Target, an integrase DNA-binding domain-containing protein from Pseudomonadota: MLTDAALKHLKPKEKAYKVTDRDGMYVRVGTNGTISFRLDYRLHRRRETVTFGKYGPSGLSLASAREKCIDAKRMVQEGLSPSIEKQRDKRRIKEALEGAQRLPIDADAGLS

Starting nanobody, numbered sequentially rather than by an antibody scheme: QVQLVESGGGLVQAGDSLRLSCAASGRTFSRRAMGWFRQALGKEREFVAVIYWLSGDTYYTDSVKGRFTISRDNAKNTVYLQMNSLKPEDTAVYYCAREYPFAGGPDYLEAEYDYWGQGTQVTVSS

Structure prediction before any mutation:
């Protein structure tokens, strides 16, 4: 199991590698030192992976990633894809960031 | 669908305490991380605190650490912000907000939150 201290000490290697946390979540440490939180699961006889985000001050905390992992496992039990929901959230967040240059007080019902 | 209603604001003296409440209602995909932001007159809205549902872990902006405590009551579907040792610079409209289910960025960014309350005014006089 991981701690914030352990995550901060993970170093890149010649090849990307995985370190297991809990509840099936793991981190992937890339050769460039990027640490990302992931879950592998089966849905409708297919293997899928969801990446929750990157570890770091401009990304996810370990606590946030663990919470998302529990939610993802519940979605899978209900027959729903965490990867699809992640894509929807990413799109909505991207749209919100691009819209920050507009009149933010207006309802933006037409963008979806 | 989701509604967030803040309450508990008011006029207080420096050094006083105040507790804000944020009642959440409506449909949810699951229980979510909840945050507090504040906006002083003429300033941008800034992050104050966040609480995670499953872990109960909390994070605070530096200016409120040790004075403010975010908590939640799952039975009441309510998030609280206990504000102690209030200062005039804490004067602002306080908003509660809910994170997207799979927001992948930092929790201090407004864009990571999909629903917002209407806000409650806190005024701290010297």
């Amino acid at each position: 199991m991981l701690t914030d201290a352990a995550l901060k000490h993970l170093k890149p290697k010649e090849k990307a590698y995985k370190v297991t946390d809990r509840d099936g979540m793991y981190v992937r440490v890339g050769t460039n030192g990027t640490i990302s939180f992931r879950l592998d699961y089966r849905l409708h006889r297919r293997r899928e992976t969801v990446t929750f985000g990157k570890y770091g001050p401009s990304g996810l905390s370990l606590a946030s990633a663990r919470e998302k992992c529990i939610d993802a496992k519940r979605m899978v039990q209900e027959g729903l894809s965490p990867s699809i929901e992640k894509q929807r959230d990413k799109r909505r967040i991207k749209e919100a960031l691009e819209g920050a240059q507009r009149l933010p007080i207006d309802a933006d019902a037409g963008l979806s | 669908q989701v509604q967030l209603v803040e309450s508990g604001g008011g006029l207080v003296q420096a050094g006083d305490s105040l507790r804000l409440s944020c009642a959440a209602s409506g449909r949810t995909f699951s229980r979510r991380a909840m945050g507090w932001f504040r906006q002083a007159l003429g300033k941008e809205r800034e992050f104050v605190a966040v609480i995670y549902w499953l872990s109960g872990d909390t994070y605070y902006t530096d200016s409120v650490k040790g004075r403010f405590t975010i908590s939640r009551d799952n039975a009441k579907n309510t998030v609280y912000l206990q504000m102690n040792s209030l200062k005039p610079e804490d004067t602002a409209v306080y908003y509660c907000a809910r994170e997207y289910p799979f927001a992948g960025g930092p929790d201090y960014l407004e864009a990571e939150y999909d629903y917002w309350g209407q806000g409650t005014q806190v005024t701290v006089s010297s």

All structures and binding outcomes described here were predicted from computed models of the complex, not measured.

## Round 1: Tyr100 to Leu

The first mutation was Tyr100 to Leu in the binder's CDR3, where the tyrosine lay against target residues Asp89, Arg92 and Ile93. Modelled with the target, the variant seemed a far weaker binder than the starting design, which remained the current lead. No reliable binding pose emerged. Leucine probably could not cover this helical surface as the broad aromatic ring had.

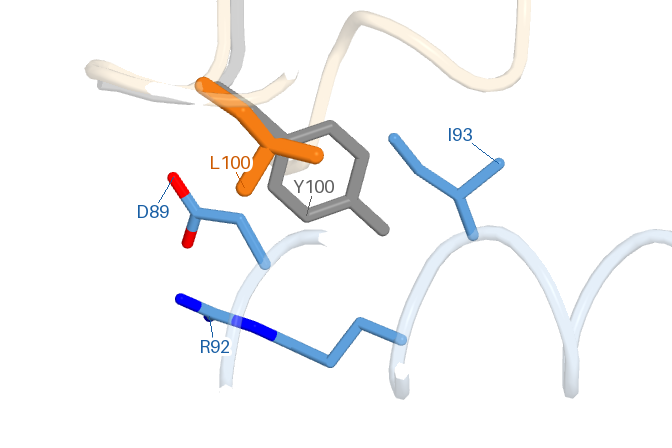
Tyr100 to Leu, with the old side chain in gray, the new one in orange, and target residues Asp89, Arg92 and Ile93 in blue. Only one of the repeated predictions is pictured each time, with dashes for its possible hydrogen bonds; some don't hold up in repeat predictions, and the text doesn't count them.

## Round 2: Tyr100 to Arg

Tyr100 to Arg placed a positive charge at the same site, beside target Asp89, Arg92 and Ile93. Engagement with the target was predicted to be severely impaired, and the mutation was dropped. The binder could not be placed with confidence. Arginine might have paired with Asp89, but it risked repulsion from Arg92 and, like leucine, lacked the ring.

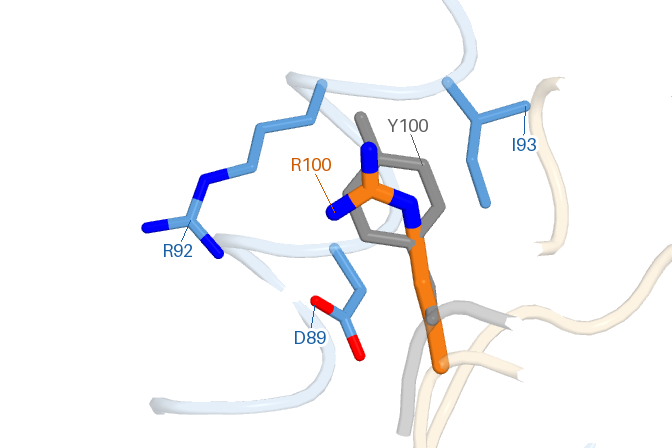
Tyr100 to Arg, with target Asp89, Arg92 and Ile93.

## Round 3: Glu110 to Leu

Glu110 to Leu changed a CDR3 residue that had no consistent contact with the target. Set against the current lead, the variant showed inferior predicted binding and was discarded. Its pose was uncertain, and the contacts did not explain the loss.

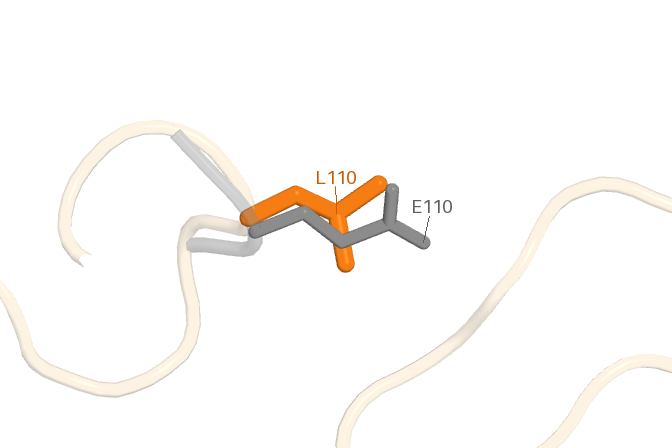
Glu110 to Leu, with no target residue near enough to be drawn.

## Round 4: Gly104 to Thr

Gly104 to Thr added a branched side chain where CDR3 skimmed target Phe52, Gly53, Gly59, Leu60 and Lys86. With this mutation introduced, binding was expected to weaken sharply, so glycine stayed. The model gave no dependable arrangement of the two proteins. The loop may have needed glycine's small size or its unusual range of backbone angles.

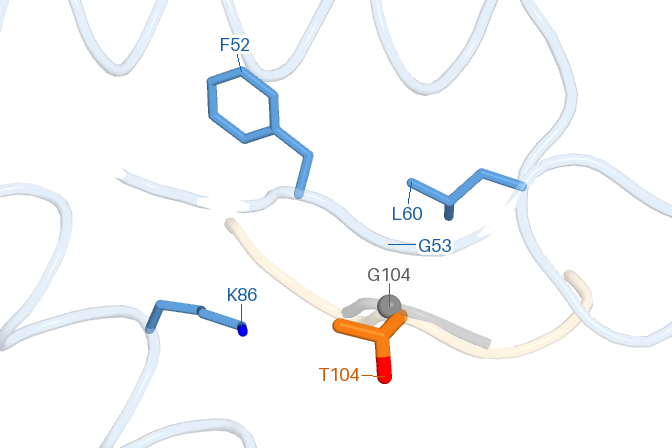
Gly104 to Thr, with target Phe52, Gly53, Leu60 and Lys86.

## Round 5: Tyr100 to Asn and Pro106 to Tyr

Tyr100 to Asn was combined with Pro106 to Tyr in CDR3. The original tyrosine covered target Asp89, Arg92 and Ile93, while the proline rested on Ser58 in a target loop. The binder bearing both was predicted to stick much worse than the current lead, and neither was kept. It had no trustworthy pose. Losing the ring at position 100 could have been enough, leaving the effect of replacing proline unknown.

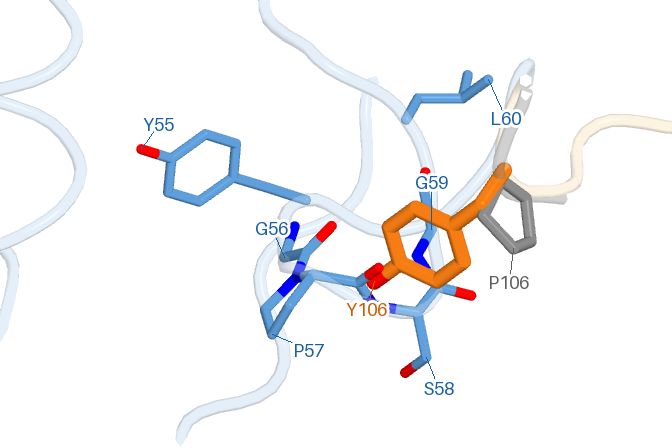
Pro106 to Tyr, laid onto the earlier design's pose, with target residues Tyr55 through Leu60.

## Round 6: Pro101 to Arg and Gly104 to Thr

Pro101 to Arg was paired with Gly104 to Thr. The binder's proline grazed target Lys68, Glu85 and Asp89, and its glycine skimmed the patch around target Phe52 and Leu60. For predicted binding, the pair was very harmful and was rejected. No clear pose was found. Because threonine had been damaging alone, the result said little about arginine.

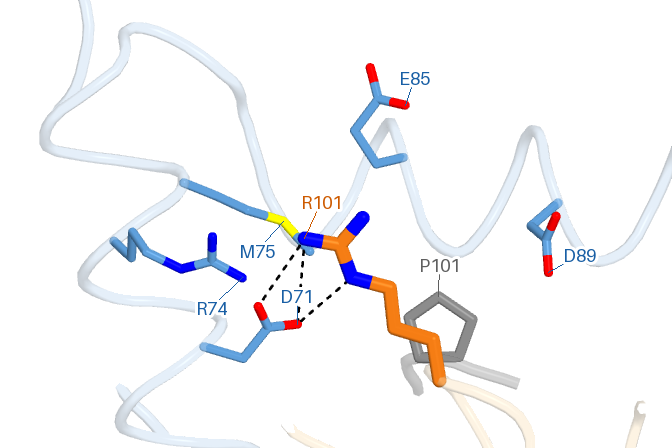
Pro101 to Arg, with target Asp71, Arg74, Met75, Glu85 and Asp89.

## Round 7: Ala103 to Gly

Ala103 to Gly removed a methyl group from a CDR3 residue that made a backbone hydrogen bond to target Lys68. In the modelled complex, the variant appeared to be a stronger binder, and it became the current lead.

Gly103 only brushed target Lys68, Lys86, Asp89 and Ile93, while binder Pro101 now made a backbone hydrogen bond to Lys68. Packing was lost between binder Asp57 and target Ala63, and between binder Glu112 and target Ile93. A smaller, more flexible residue plausibly let the loop settle more comfortably between the target's helices.

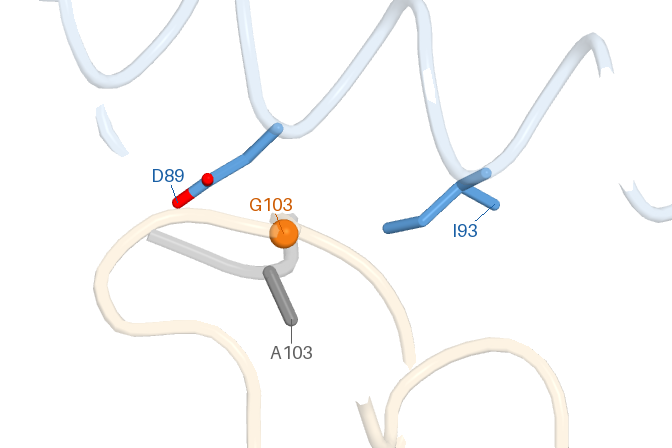
Ala103 to Gly, with target Asp89 and Ile93.

## Round 8: Phe102 to Ile

Phe102 to Ile altered a CDR3 residue nestled among target Phe52, Lys68, Ala72, Met75, Pro82, Glu85 and Lys86, with a backbone hydrogen bond to Asp89. Once the binder took on isoleucine, its computed engagement was greatly impaired, so phenylalanine was retained. The variant could not be positioned reliably. The shorter, branched side chain probably failed to fill a pocket lined by nonpolar residues and the carbon stems of charged ones.

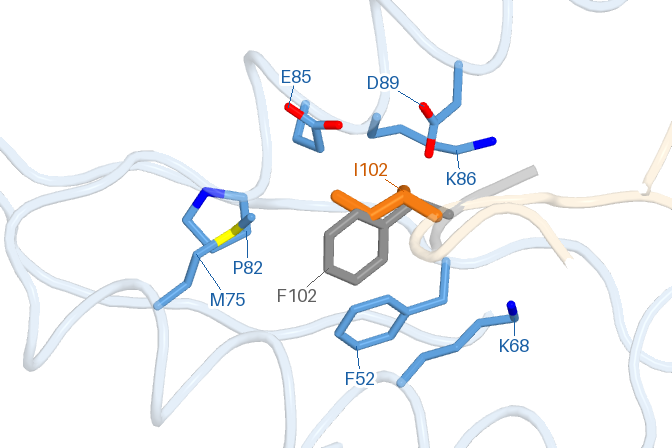
Phe102 to Ile, laid onto the earlier design's pose, with target residues including Phe52, Lys68, Met75 and Pro82.

## Round 9: Pro101 to Arg and Gly104 to Thr, with Gly103

Pro101 to Arg and Gly104 to Thr were next made in the lead carrying Gly103. Here the proline touched target Asp89 and made a backbone hydrogen bond to Lys68, while binder Gly104 still skimmed the same patch. Compared with the current lead, predicted binding was far inferior, and the pair was set aside.

The pose shifted. Arg101 kept the backbone bond, lay against target Asp71 and Met75, and formed a salt bridge with Asp71; Thr104 pressed on target Gly53. Binder Tyr100 gained a backbone bond to Lys68, but binder Phe102 exchanged its packing on target Lys68 and Ala72 for Asp89. Disturbance of the phenylalanine's seat may have outweighed the new salt bridge.

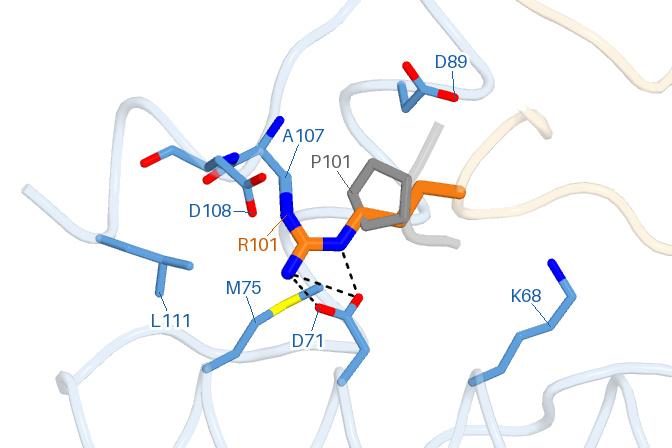
Pro101 to Arg, with target residues including Lys68, Asp71, Met75 and Asp89.

## Round 10: Gly104 to Phe

Gly104 to Phe put a large ring where the binder lightly touched target Phe52, Gly53, Gly59, Leu60 and Lys86. Introducing it was predicted to weaken binding greatly, and the current lead stood. No convincing pose resulted. As with threonine, there seemed to be little room for a side chain, even one chemically suited to the nonpolar neighbours.

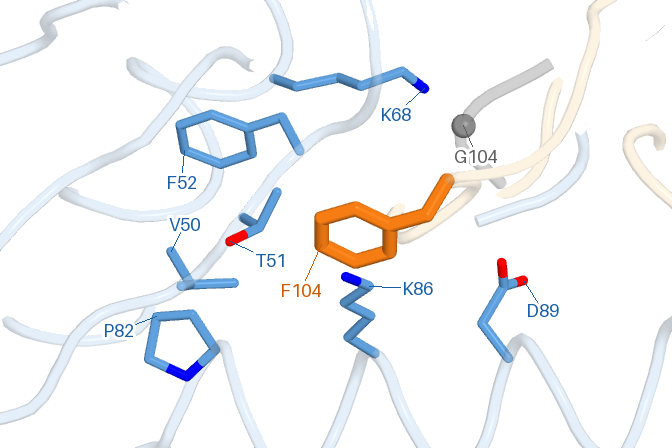
Gly104 to Phe, with target residues including Phe52, Lys68, Pro82 and Lys86.

## Round 11: Tyr108 to Leu

Tyr108 to Leu replaced a CDR3 side chain that hydrogen-bonded to the backbone of target Pro57. The binder carrying leucine was expected to hold on far less well than the current lead and was not pursued. Its placement was unresolved. Leucine's side chain cannot form hydrogen bonds, so an anchor to this target loop was probably lost.

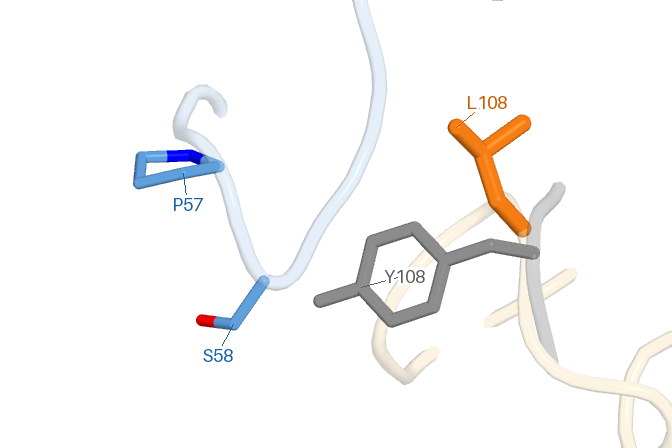
Tyr108 to Leu, laid onto the earlier design's pose, with target Pro57 and Ser58.

## Round 12: Gly56 to Phe

Gly56 to Phe enlarged a CDR2 residue that just reached target Glu67. The mutation was highly detrimental to computed binding, and glycine was kept. The model did not settle on a pose. Phenylalanine may have distorted the turn that presented the backbone of binder Trp53 and Leu54 to Glu67.

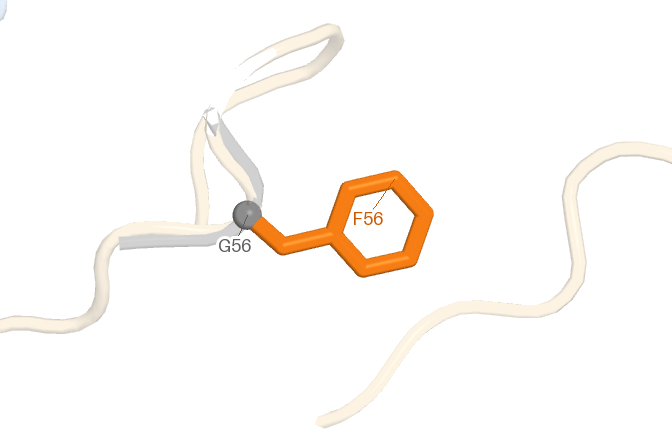
Gly56 to Phe, laid onto the earlier design's pose, with no target residue near enough to be drawn.

## Round 13: Arg31 to Tyr and Glu112 to Leu

Arg31 to Tyr in CDR1 came with Glu112 to Leu in CDR3. The arginine lay against the similarly charged target Arg74, and the glutamate grazed target Ile93. Modelled in complex, this variant looked a much weaker binder and was discarded. Without a credible pose, neither mutation could be singled out. Any relief from charge repulsion was apparently too small to offset the cost.

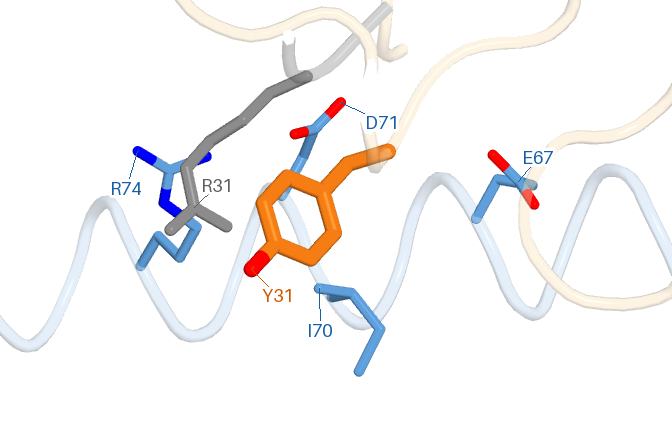
Arg31 to Tyr, with target Glu67, Ile70, Asp71 and Arg74.

## Round 14: Phe102 to Leu and Gly103 to Asn

Phe102 to Leu and Gly103 to Asn changed both the ring in the pocket by target Phe52 and Met75 and the glycine brushing target Lys68, Lys86, Asp89 and Ile93. With both in the binder, engagement was predicted to suffer badly, and neither was adopted. The binding geometry was uncertain. Leucine may have fitted the pocket poorly and asparagine may have crowded the loop, but their effects could not be separated.

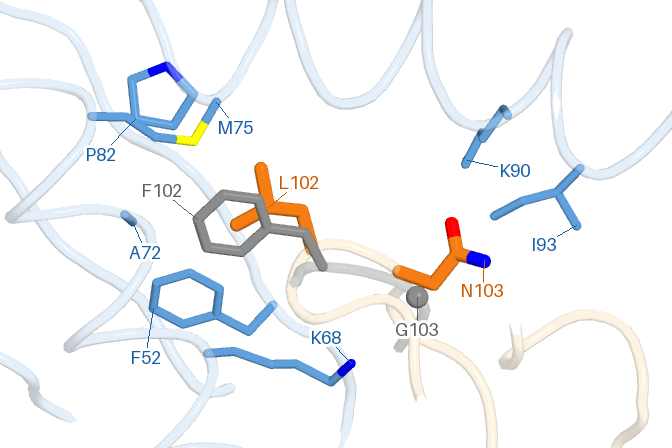
Phe102 to Leu and Gly103 to Asn, with target residues including Phe52, Lys68, Met75 and Ile93.

## Round 15: Tyr52 to Gly

Tyr52 to Gly removed a CDR2 side chain that rested on target Ala63, Ser64 and Glu67. Against the current lead, modelled binding proved far inferior, so tyrosine stayed. Glycine scarcely reached Glu67, and the binder shifted. Its Asp57 now met target Ala63, its Phe102 met target Asp71, and its Asp107 hydrogen-bonded to target Ser64. These gains apparently could not replace a ring lying along the helix.

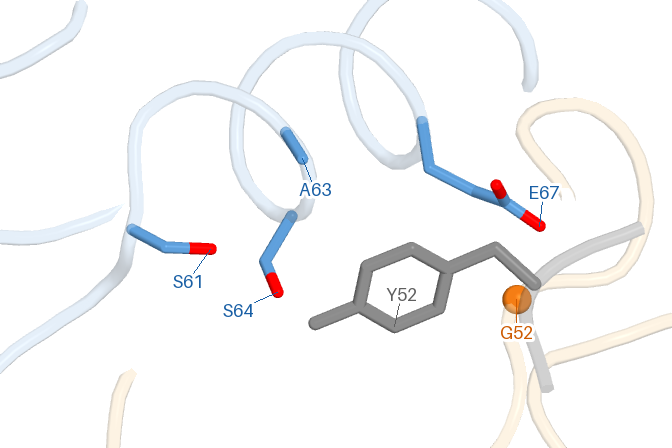
Tyr52 to Gly, with target Ser61, Ala63, Ser64 and Glu67.

## Round 16: Ala33 to Ser and Pro101 to Arg

Ala33 to Ser in CDR1 accompanied Pro101 to Arg. The alanine had no lasting target contact, whereas the proline touched target Asp89 and made a backbone hydrogen bond to Lys68. With these mutations introduced, binding was expected to improve, and both joined Gly103 in the current lead.

Ser33 hydrogen-bonded to target Glu67. Arg101 lay against target Asp71, formed a salt bridge with it, and made a backbone hydrogen bond to Asp89. Binder Arg31 also gained a salt bridge to Asp71. A hydroxyl and a positive charge plausibly suited this acidic stretch of helix, though neither was tested alone. The result also suggested that Thr104 had been the liability in rounds 6 and 9.

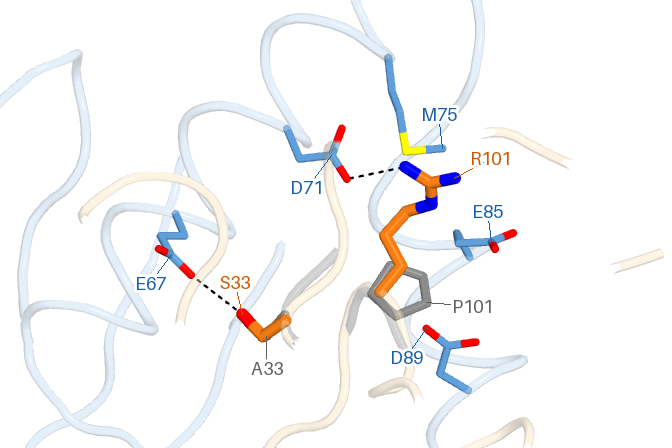
Pro101 to Arg and Ala33 to Ser, with target Glu67, Asp71, Met75, Glu85 and Asp89.

## Round 17: Glu99 to Arg

Glu99 to Arg reversed a charge in CDR3. The glutamate had formed a salt bridge with target Lys68 in the starting design but now made only glancing contact. The binder bearing arginine was predicted to stick better than the current lead and replaced it.

Arg99 sat near the like charge of Lys68, which did not explain the gain. Elsewhere, binder Arg31 switched its salt bridge from target Asp71 to Glu78, and binder Tyr52 lost a hydrogen bond to target Ser61. The benefit may therefore have been indirect.

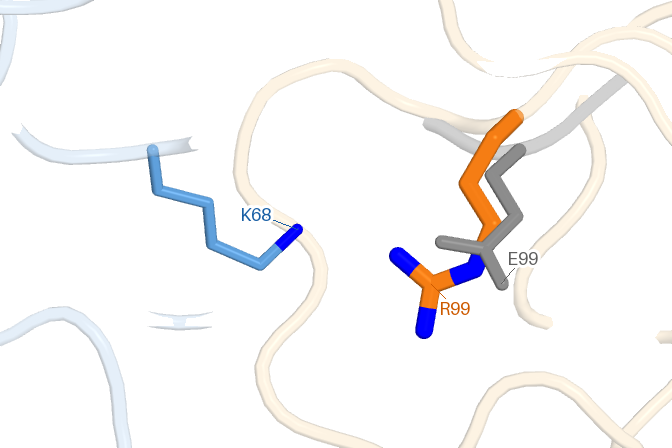
Glu99 to Arg, with target Lys68.

## Round 18: Asp114 to Leu

Asp114 to Leu removed a charge at the base of CDR3, where there was no persistent target contact. For predicted binding the mutation was harmful, and it was left out.

Leucine made no steady contact either. Binder Arg32 gained a salt bridge to target Asp71, and binder Ser33 and Tyr52 gained hydrogen bonds to target Glu67 and Ser61, respectively. However, binder Arg31 lost its bridge to Glu78, and binder Ser55 its backbone bond to Glu67. The aspartate may have helped position the loops, although these mixed changes gave no clear cause.

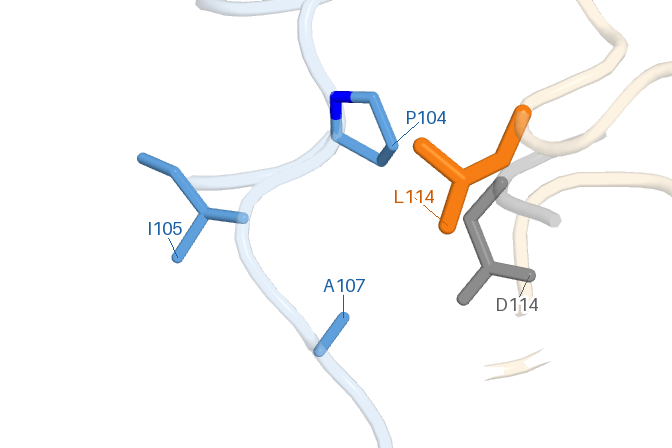
Asp114 to Leu, with target Pro104, Ile105 and Ala107.

## Round 19: Ser55 to Glu and Phe102 to His

Ser55 to Glu in CDR2 was combined with Phe102 to His. The serine made a backbone hydrogen bond to target Glu67, and the phenylalanine filled the pocket around target Phe52, Ala72, Met75 and Pro82. As modelled with the target, the variant was seemingly a far weaker binder and was rejected.

Glu55 formed a salt bridge with target Arg22. His102 kept the backbone bond to target Asp89 but lay against only Glu85, Lys86 and Asp89. Binder Ser33 and Tyr52 gained the same hydrogen bonds as in round 18, Arg31 traded target Glu78 for Asp71, and Arg101 lost its backbone bond to Asp89. The polar ring's retreat from the pocket's nonpolar lining was a likely cause, although Glu55 could have contributed.

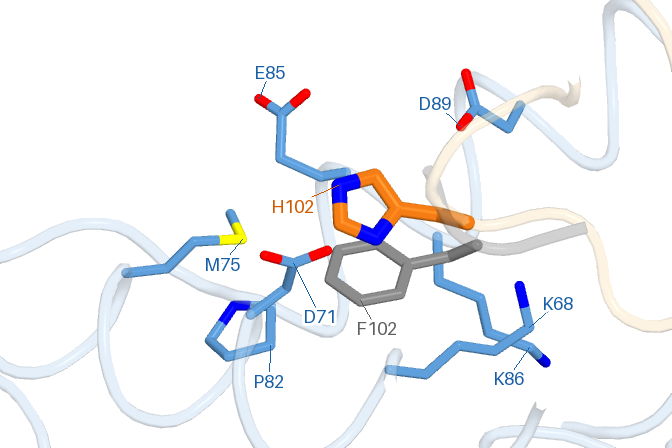
Phe102 to His, with target residues including Met75, Pro82, Glu85, Lys86 and Asp89.

## What the predictions favored

The best design carried Ala33 to Ser, Glu99 to Arg, Pro101 to Arg and Ala103 to Gly. It was predicted to bind far better than the starting nanobody, with a confidently modelled interface.

Final sequence: QVQLVESGGGLVQAGDSLRLSCAASGRTFSRRSMGWFRQALGKEREFVAVIYWLSGDTYYTDSVKGRFTISRDNAKNTVYLQMNSLKPEDTAVYYCARRYRFGGGPDYLEAEYDYWGQGTQVTVSS

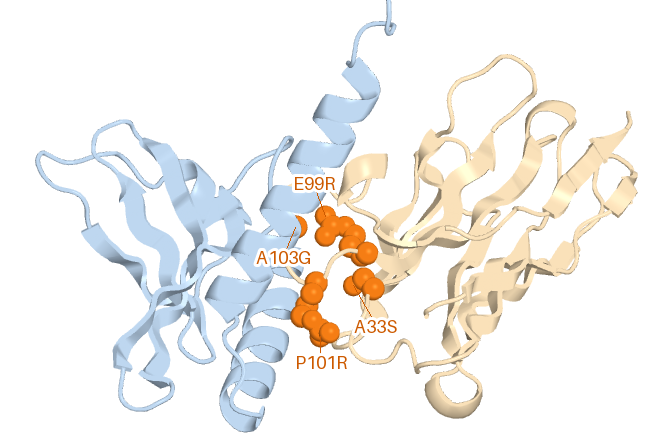
The whole final complex, with the target in pale blue, the binder in pale orange, and side chains that differ from the start as orange spheres.

The predictions favored an interface carried by the binder's aromatic residues. Phe102 filled the pocket around target Phe52 and Met75, Tyr100 covered target Asp89, Arg92 and Ile93, Tyr52 lay on target Ala63, Ser64 and Glu67, and Tyr108 hydrogen-bonded to target Pro57. Every variant that replaced one of them was predicted to bind far worse. Glycine was preferred at binder positions 56, 103 and 104, probably because it let the loops turn tightly and approach closely.

Around these anchors, the models favored hydrogen-bond donors and positive charge facing the target's acidic residues: the CDR2 backbone at Glu67, Arg101 at Asp71 and Arg31 at Glu78. Binder Ser33 and Arg101 were supported only as a pair, and the serine's hydrogen bond did not persist in the final model. Arg99 was favored without an evident contact to explain it.

The changes to avoid, on these predictions, were aliphatic or polar replacements for the aromatic anchors, added bulk at the loop glycines, and leucine in place of binder Glu110 or Asp114, even though neither held the target directly.